The target is a ketosteroid isomerase from Anaerolineales: MSREQIEQTVSDYFAAIRSMDGQAFVAVFAADAVSHDPVGAPPVSGYDDLRKFFKGMESTFSQLIMTETAVYINKNEAAVHWQAEGTGQNGKTTVFSGINLFTCNDEGKISSLRAYWDPRAMLAQLKG

The starting binder is a nanobody: QVQLQESGGGLVQAGGSLRLSCAASGTIDNIRFSGWYRQAPGKERELVAGITSRGDTSYADSVKGRFTISRDNAKNTVYLQMNSLKPEDTAVYYCAVLLRVDDEYVTAYLYWGQGTQVTVSS

Predicted structure:
């Protein structure tokens, strides 16, 4: 597995969210993946629970533009700083940022995701 | 290392069109994402449109259907076609690129242009 493959998997993860494409989102994960998003929330495991997680994003945001601002890849792991601009279903906007740690398996799929960001700060902006 | 030159900004009447260009020069062979951002006075900088190295595009809801991002890889230039402009589109527009700078360890950073003013009069 090449670093270029992991770089593409990371890019596909963010692109899927920007396009609000739930099928593309789930497709970047391994079947046995565990996602901590954010770390401290109940982890999400398995494709059905990943689909439910994505539905939660769709119910919160009419649009969520997440963009990598720095990417670091060593071996099968990526550390990524990102910035997000979200539009809530009420039309209010929120800007927030965080760090994701991705671990990829031998097929280039995400097997572990740990996201570091503050959902309370995000929700405060959406309520206004 | 990389230099981004925006052009195409200016003053335009509401309903008009502008095309912004961002020419990238220097060590540019590993651009992974290109985007146009804007910042109006008193507001946060926001992504308006982005395009990945694979050609996947994304747009802010406020510009969807009016703005089109495109890329000419031979010229290392990213364009933003802005149609049906509104006074609310008035802002400084910045080009940004996510550029891989180290092949041994894949490391990429978002680099910014100087910005170009777009002013839409009513």

The site combines a helical surface, including the target's R3, E7, D12 and R18, with strands carrying Q63, I65 and T67 through N74. Numbering is sequential along each chain and follows no antibody scheme. All structures and binding effects here, however believable, are computed rather than measured. Each round alters the working design, the best so far.

Q: The binder's Y105, in CDR3, rests against the target's N74. What does Y105G do?

A: It ranks far lower, and the binder cannot be placed reliably. Glycine removes the ring and probably loosens the loop.

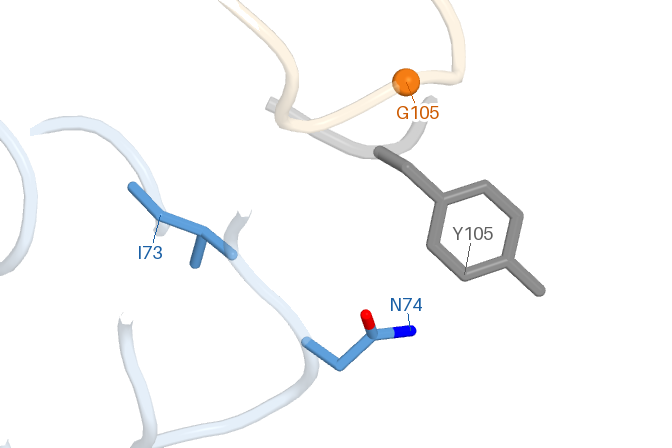
Y105G near the target's I73 and N74, with the old side chain gray, the new orange and target residues blue. Throughout, dashed lines are the polar contacts of just the one model drawn; only those that persist from model to model count as bonds in the text.

Q: What if Y105R offers the target's N74 an arginine in place of that ring?

A: This is predicted to impair binding, and the pose is uncertain. Both results suggest that a flat aromatic face suits this spot, and Y105 stays.

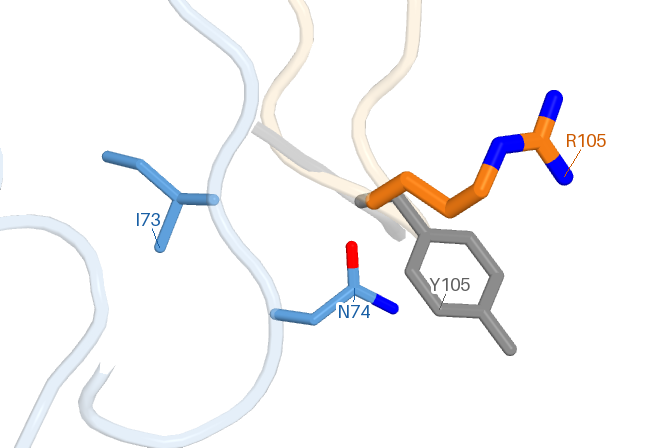
Y105R near the target's I73 and N74.

Q: E104, in CDR3, makes a backbone hydrogen bond to the target's R3. How does E104P fare?

A: It ranks lower and is dropped. No dependable pose emerges, so contacts cannot explain why.

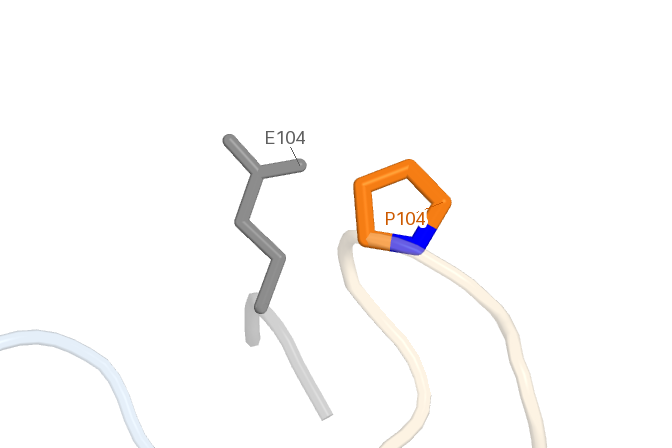
E104P, laid onto the earlier design's pose.

Q: CDR3's L110 touches the target's T69 and pairs with it backbone to backbone. What follows from L110Y?

A: Affinity is expected to fall sharply, so leucine remains. The binding geometry is unresolved, but the rigid ring may disturb the backbone pairing.

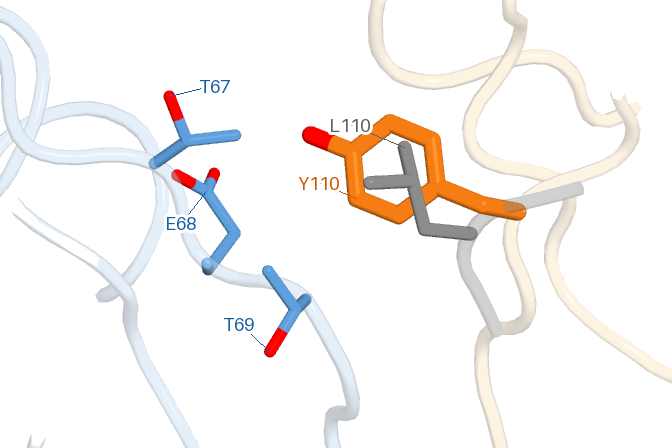
L110Y beside the target's T67, E68 and T69.

Q: In CDR2, Y59 forms a backbone hydrogen bond to the target's Q63. What about Y59T?

A: The ranking hardly moves, and Y59 stays. Threonine keeps the bond, which presumably needs no particular side chain. New contacts from framework R45 and E46 to the target's Q83 and E85 bring no clear benefit.

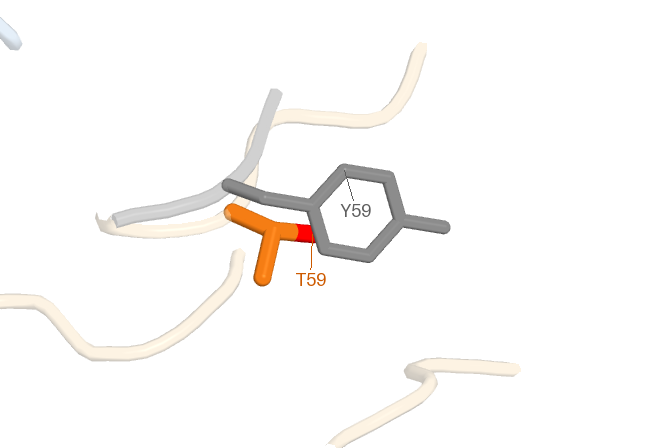
Y59T in close-up.

Q: A108, in CDR3, pairs its backbone with that of the target's V71. What happens with A108I?

A: It is predicted to destabilize the complex greatly and is discarded. There is no trustworthy pose, though a branch so near the backbone might crowd the pairing.

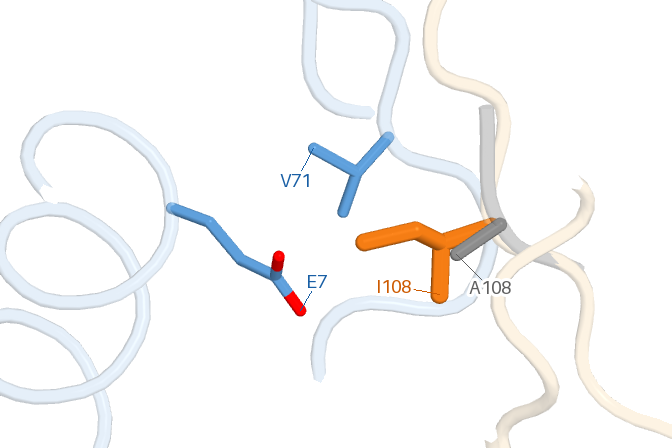
A108I with the target's E7 and V71.

Q: CDR3's Y109 lies against the target's A70 and Y72, hydrogen bonding to the latter. Where does Y109V rank?

A: Far lower, with the binder's placement in doubt. Valine probably lacks the reach to cover this patch.

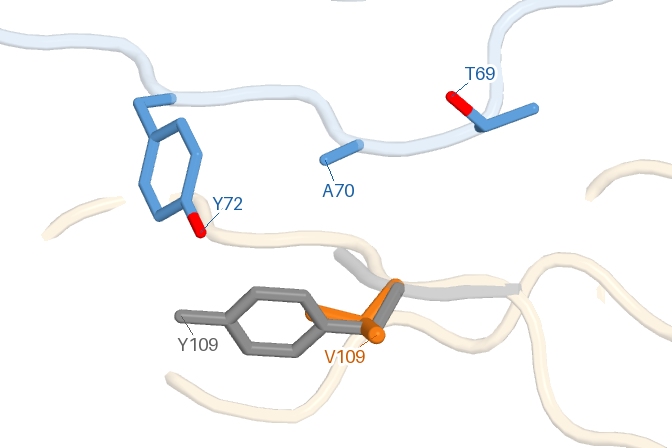
Y109V near the target's T69, A70 and Y72.

Q: And Y109L, which trades the same ring, beside the target's A70 and Y72, for leucine?

A: It is expected to reduce affinity, again without a settled pose. Leucine may recover some reach, but it has neither ring nor hydroxyl. The starting sequence is still the working design.

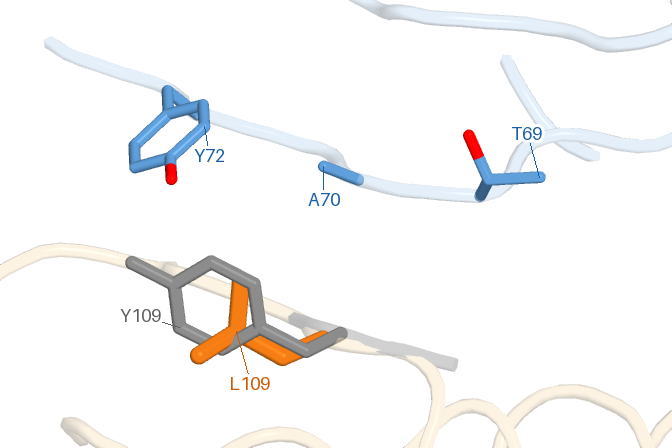
Y109L near the target's T69, A70 and Y72.

Q: T52, in CDR2, only grazes the target's S11, A15 and R18. What does T52Y bring?

A: It ranks far higher and becomes the working design. Tyrosine presses against the target's R18 and T67 and hydrogen bonds to T67, apparently filling space that threonine leaves open. Nearby, the binder's S53 gains a hydrogen bond to S11, D56 a salt bridge to R18, and S58 contact with I65, while its F33, L47 and R54 lose some packing.

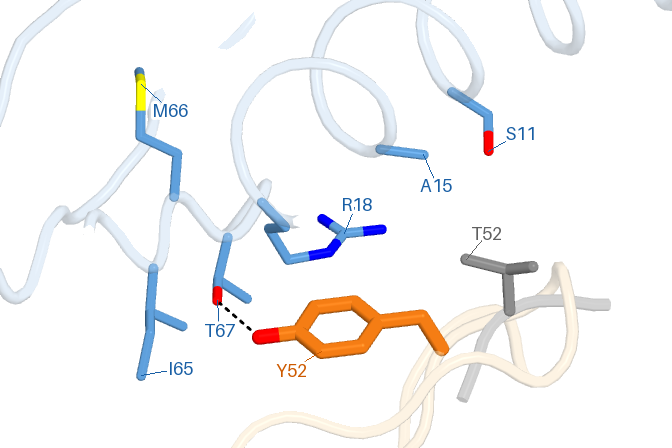
T52Y among the target's S11, A15, R18 and T67.

Q: E104 still makes its backbone bond to the target's R3. What does E104P do with Y52 present?

A: Predicted binding is about unchanged, and E104 stays. Proline preserves the bond, while contacts elsewhere come and go. Its effect seems to depend on the rest of the interface.

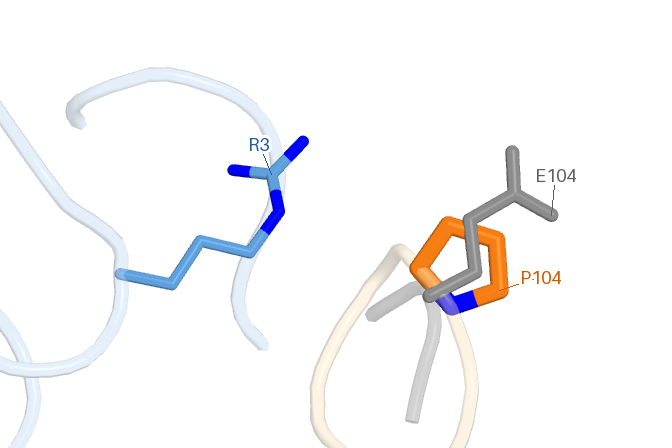
E104P beside the target's R3.

Q: CDR2's S58 now touches the target's I65. How does S58W fare?

A: It is predicted to impair binding severely and is set aside. No reliable pose results; the broad, rigid indole may not fit.

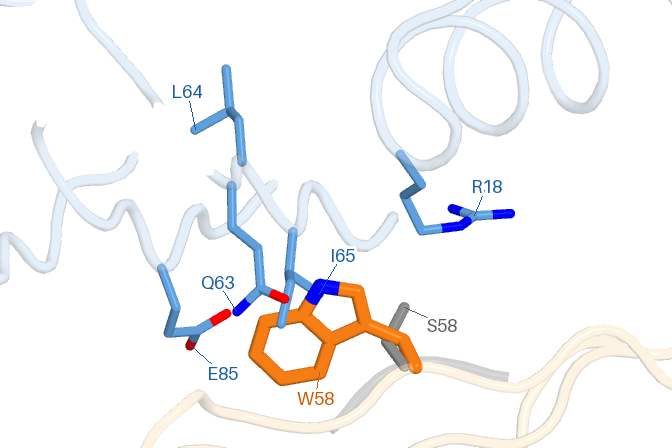
S58W, laid onto the earlier design's pose, near the target's R18, Q63, I65 and E85.

Q: What if that serine against the target's I65 becomes arginine, S58R?

A: This is expected to enhance affinity and is carried forward. R58 lies along the target's R18 and I65, hydrogen bonding to S19 and the backbone of R18. A flexible chain with a polar tip plausibly fits where tryptophan cannot. Elsewhere, the binder's R45 gains a backbone bond to Q83, and its S53 loses the bond to S11.

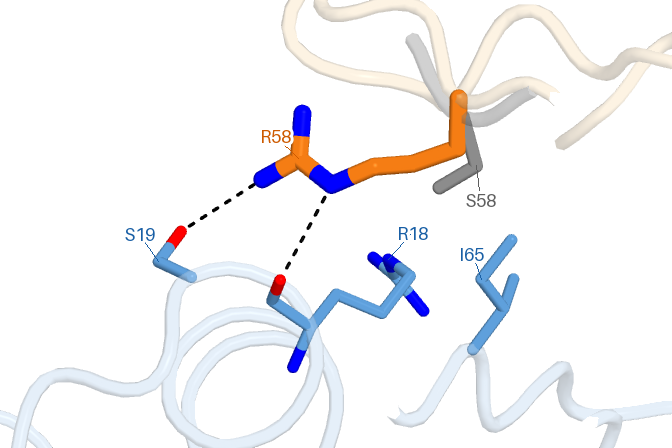
S58R with the target's R18, S19 and I65.

Q: CDR1's R32 touches the target's E7 and forms a salt bridge with it, while A108 contacts and pairs with the target's V71. What comes of R32K/A108F?

A: It ranks about level and is not adopted. Lysine keeps the salt bridge but loses the packing; phenylalanine keeps the V71 contacts and reaches E7. The effects might offset each other. Bulk alone seems a poor explanation for the A108I result, though the surrounding sequence now differs.

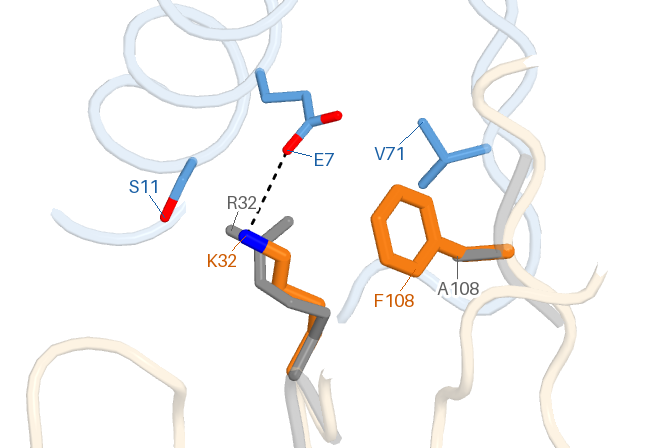
R32K/A108F near the target's E7, S11 and V71.

Q: In CDR3, T107 leans on the target's Y72, and L110 touches and pairs with T69. What about T107V/L110M?

A: The pair is predicted to improve binding and joins the working design. V107 nestles among the target's R3, E7, V71 and I73 and pairs with the V71 backbone. M110 keeps leucine's contacts, perhaps flexing where tyrosine cannot. The binder's D103 gains a backbone bond to R3, while its Y109 stops packing against Y72. The loop appears to reseat, but neither substitution can be credited alone.

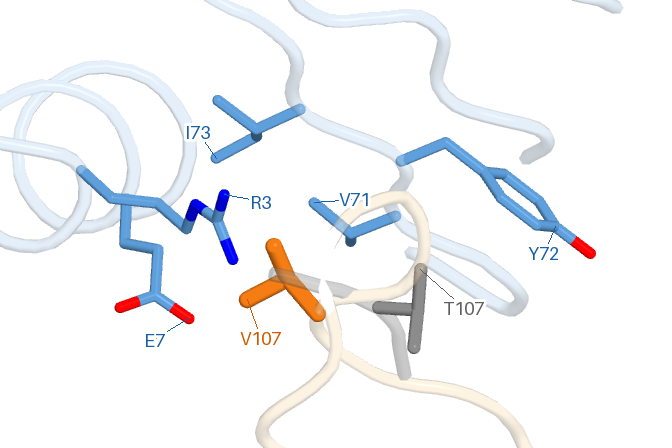
T107V among the target's R3, E7, V71, Y72 and I73.

Q: Y52 engages the target's R18 and T67, and V107 its R3, E7, V71 and I73. What does Y52T/V107T do?

A: It ranks far lower and is rejected. T52 holds no lasting contact. T107 retains the E7 contact and V71 pairing and hydrogen bonds to the I73 backbone, but packs less widely. The binder's R54 loses its salt bridge to D12, and its R58 sits near the like charge of R18. Either substitution could contribute.

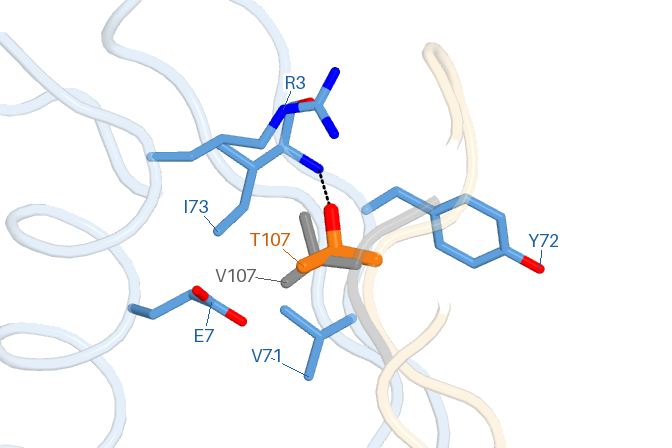
V107T among the target's R3, E7, V71, Y72 and I73.

Q: What if Y52L alone replaces the ring that meets the target's R18 and T67?

A: It is predicted to destabilize the complex greatly, so Y52 stays. Leucine finds no consistent partner, and the binder's R54 and R58 lose their holds on D12 and R18, respectively. Hydrophobicity alone seems insufficient; tyrosine's reach and hydroxyl probably steady the surrounding loop.

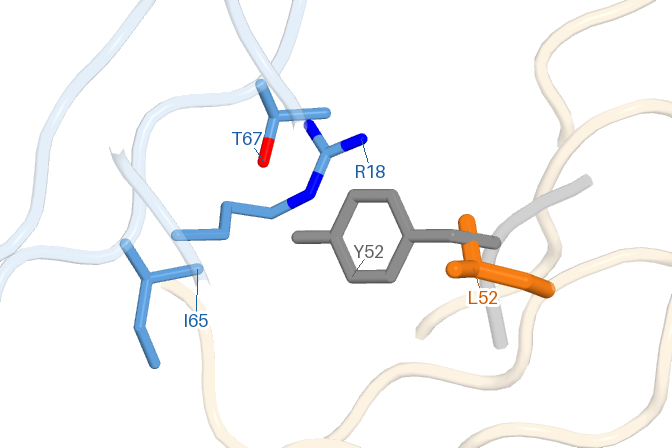
Y52L near the target's R18, I65 and T67.

The best design overall carries T52Y/S58R/T107V/L110M and ranks far higher than the start, with a confidently predicted interface: QVQLQESGGGLVQAGGSLRLSCAASGTIDNIRFSGWYRQAPGKERELVAGIYSRGDTRYADSVKGRFTISRDNAKNTVYLQMNSLKPEDTAVYYCAVLLRVDDEYVVAYMYWGQGTQVTVSS

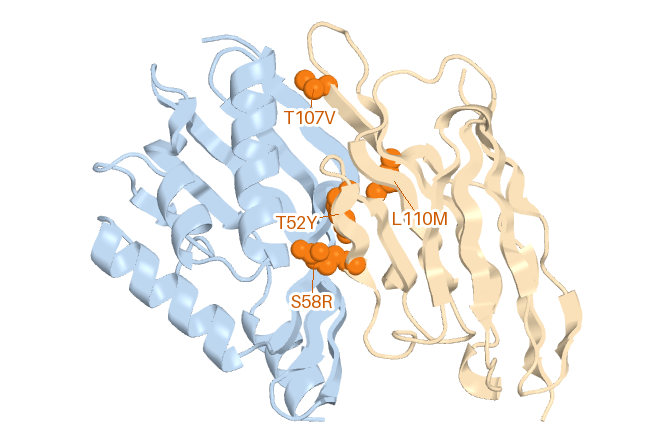
The final complex, with the target pale blue, the binder pale orange and side chains that differ from the start as orange spheres.

What, then, does this target want? In CDR2, the predictions favor tyrosine at 52, spanning the target's R18 and T67, and a long, flexible hydrogen bond donor, arginine, at 58. In CDR3, they favor backbone pairing with the target's T69 and V71, with valine at 107 and methionine at 110 taken together, and an aromatic ring at 105 against N74. The binder's R54 and R100 complement the target's acidic D12 and E7, though neither arginine is tested by substitution.

The predictions disfavor threonine or leucine at 52, tryptophan at 58, and glycine or arginine at 105. In the starting design at least, they also disfavor isoleucine at 108, valine or leucine at 109, and tyrosine at 110. Where the binder's contact runs through its backbone, as at 59 and 104, the substitutions tried offer no predicted gain.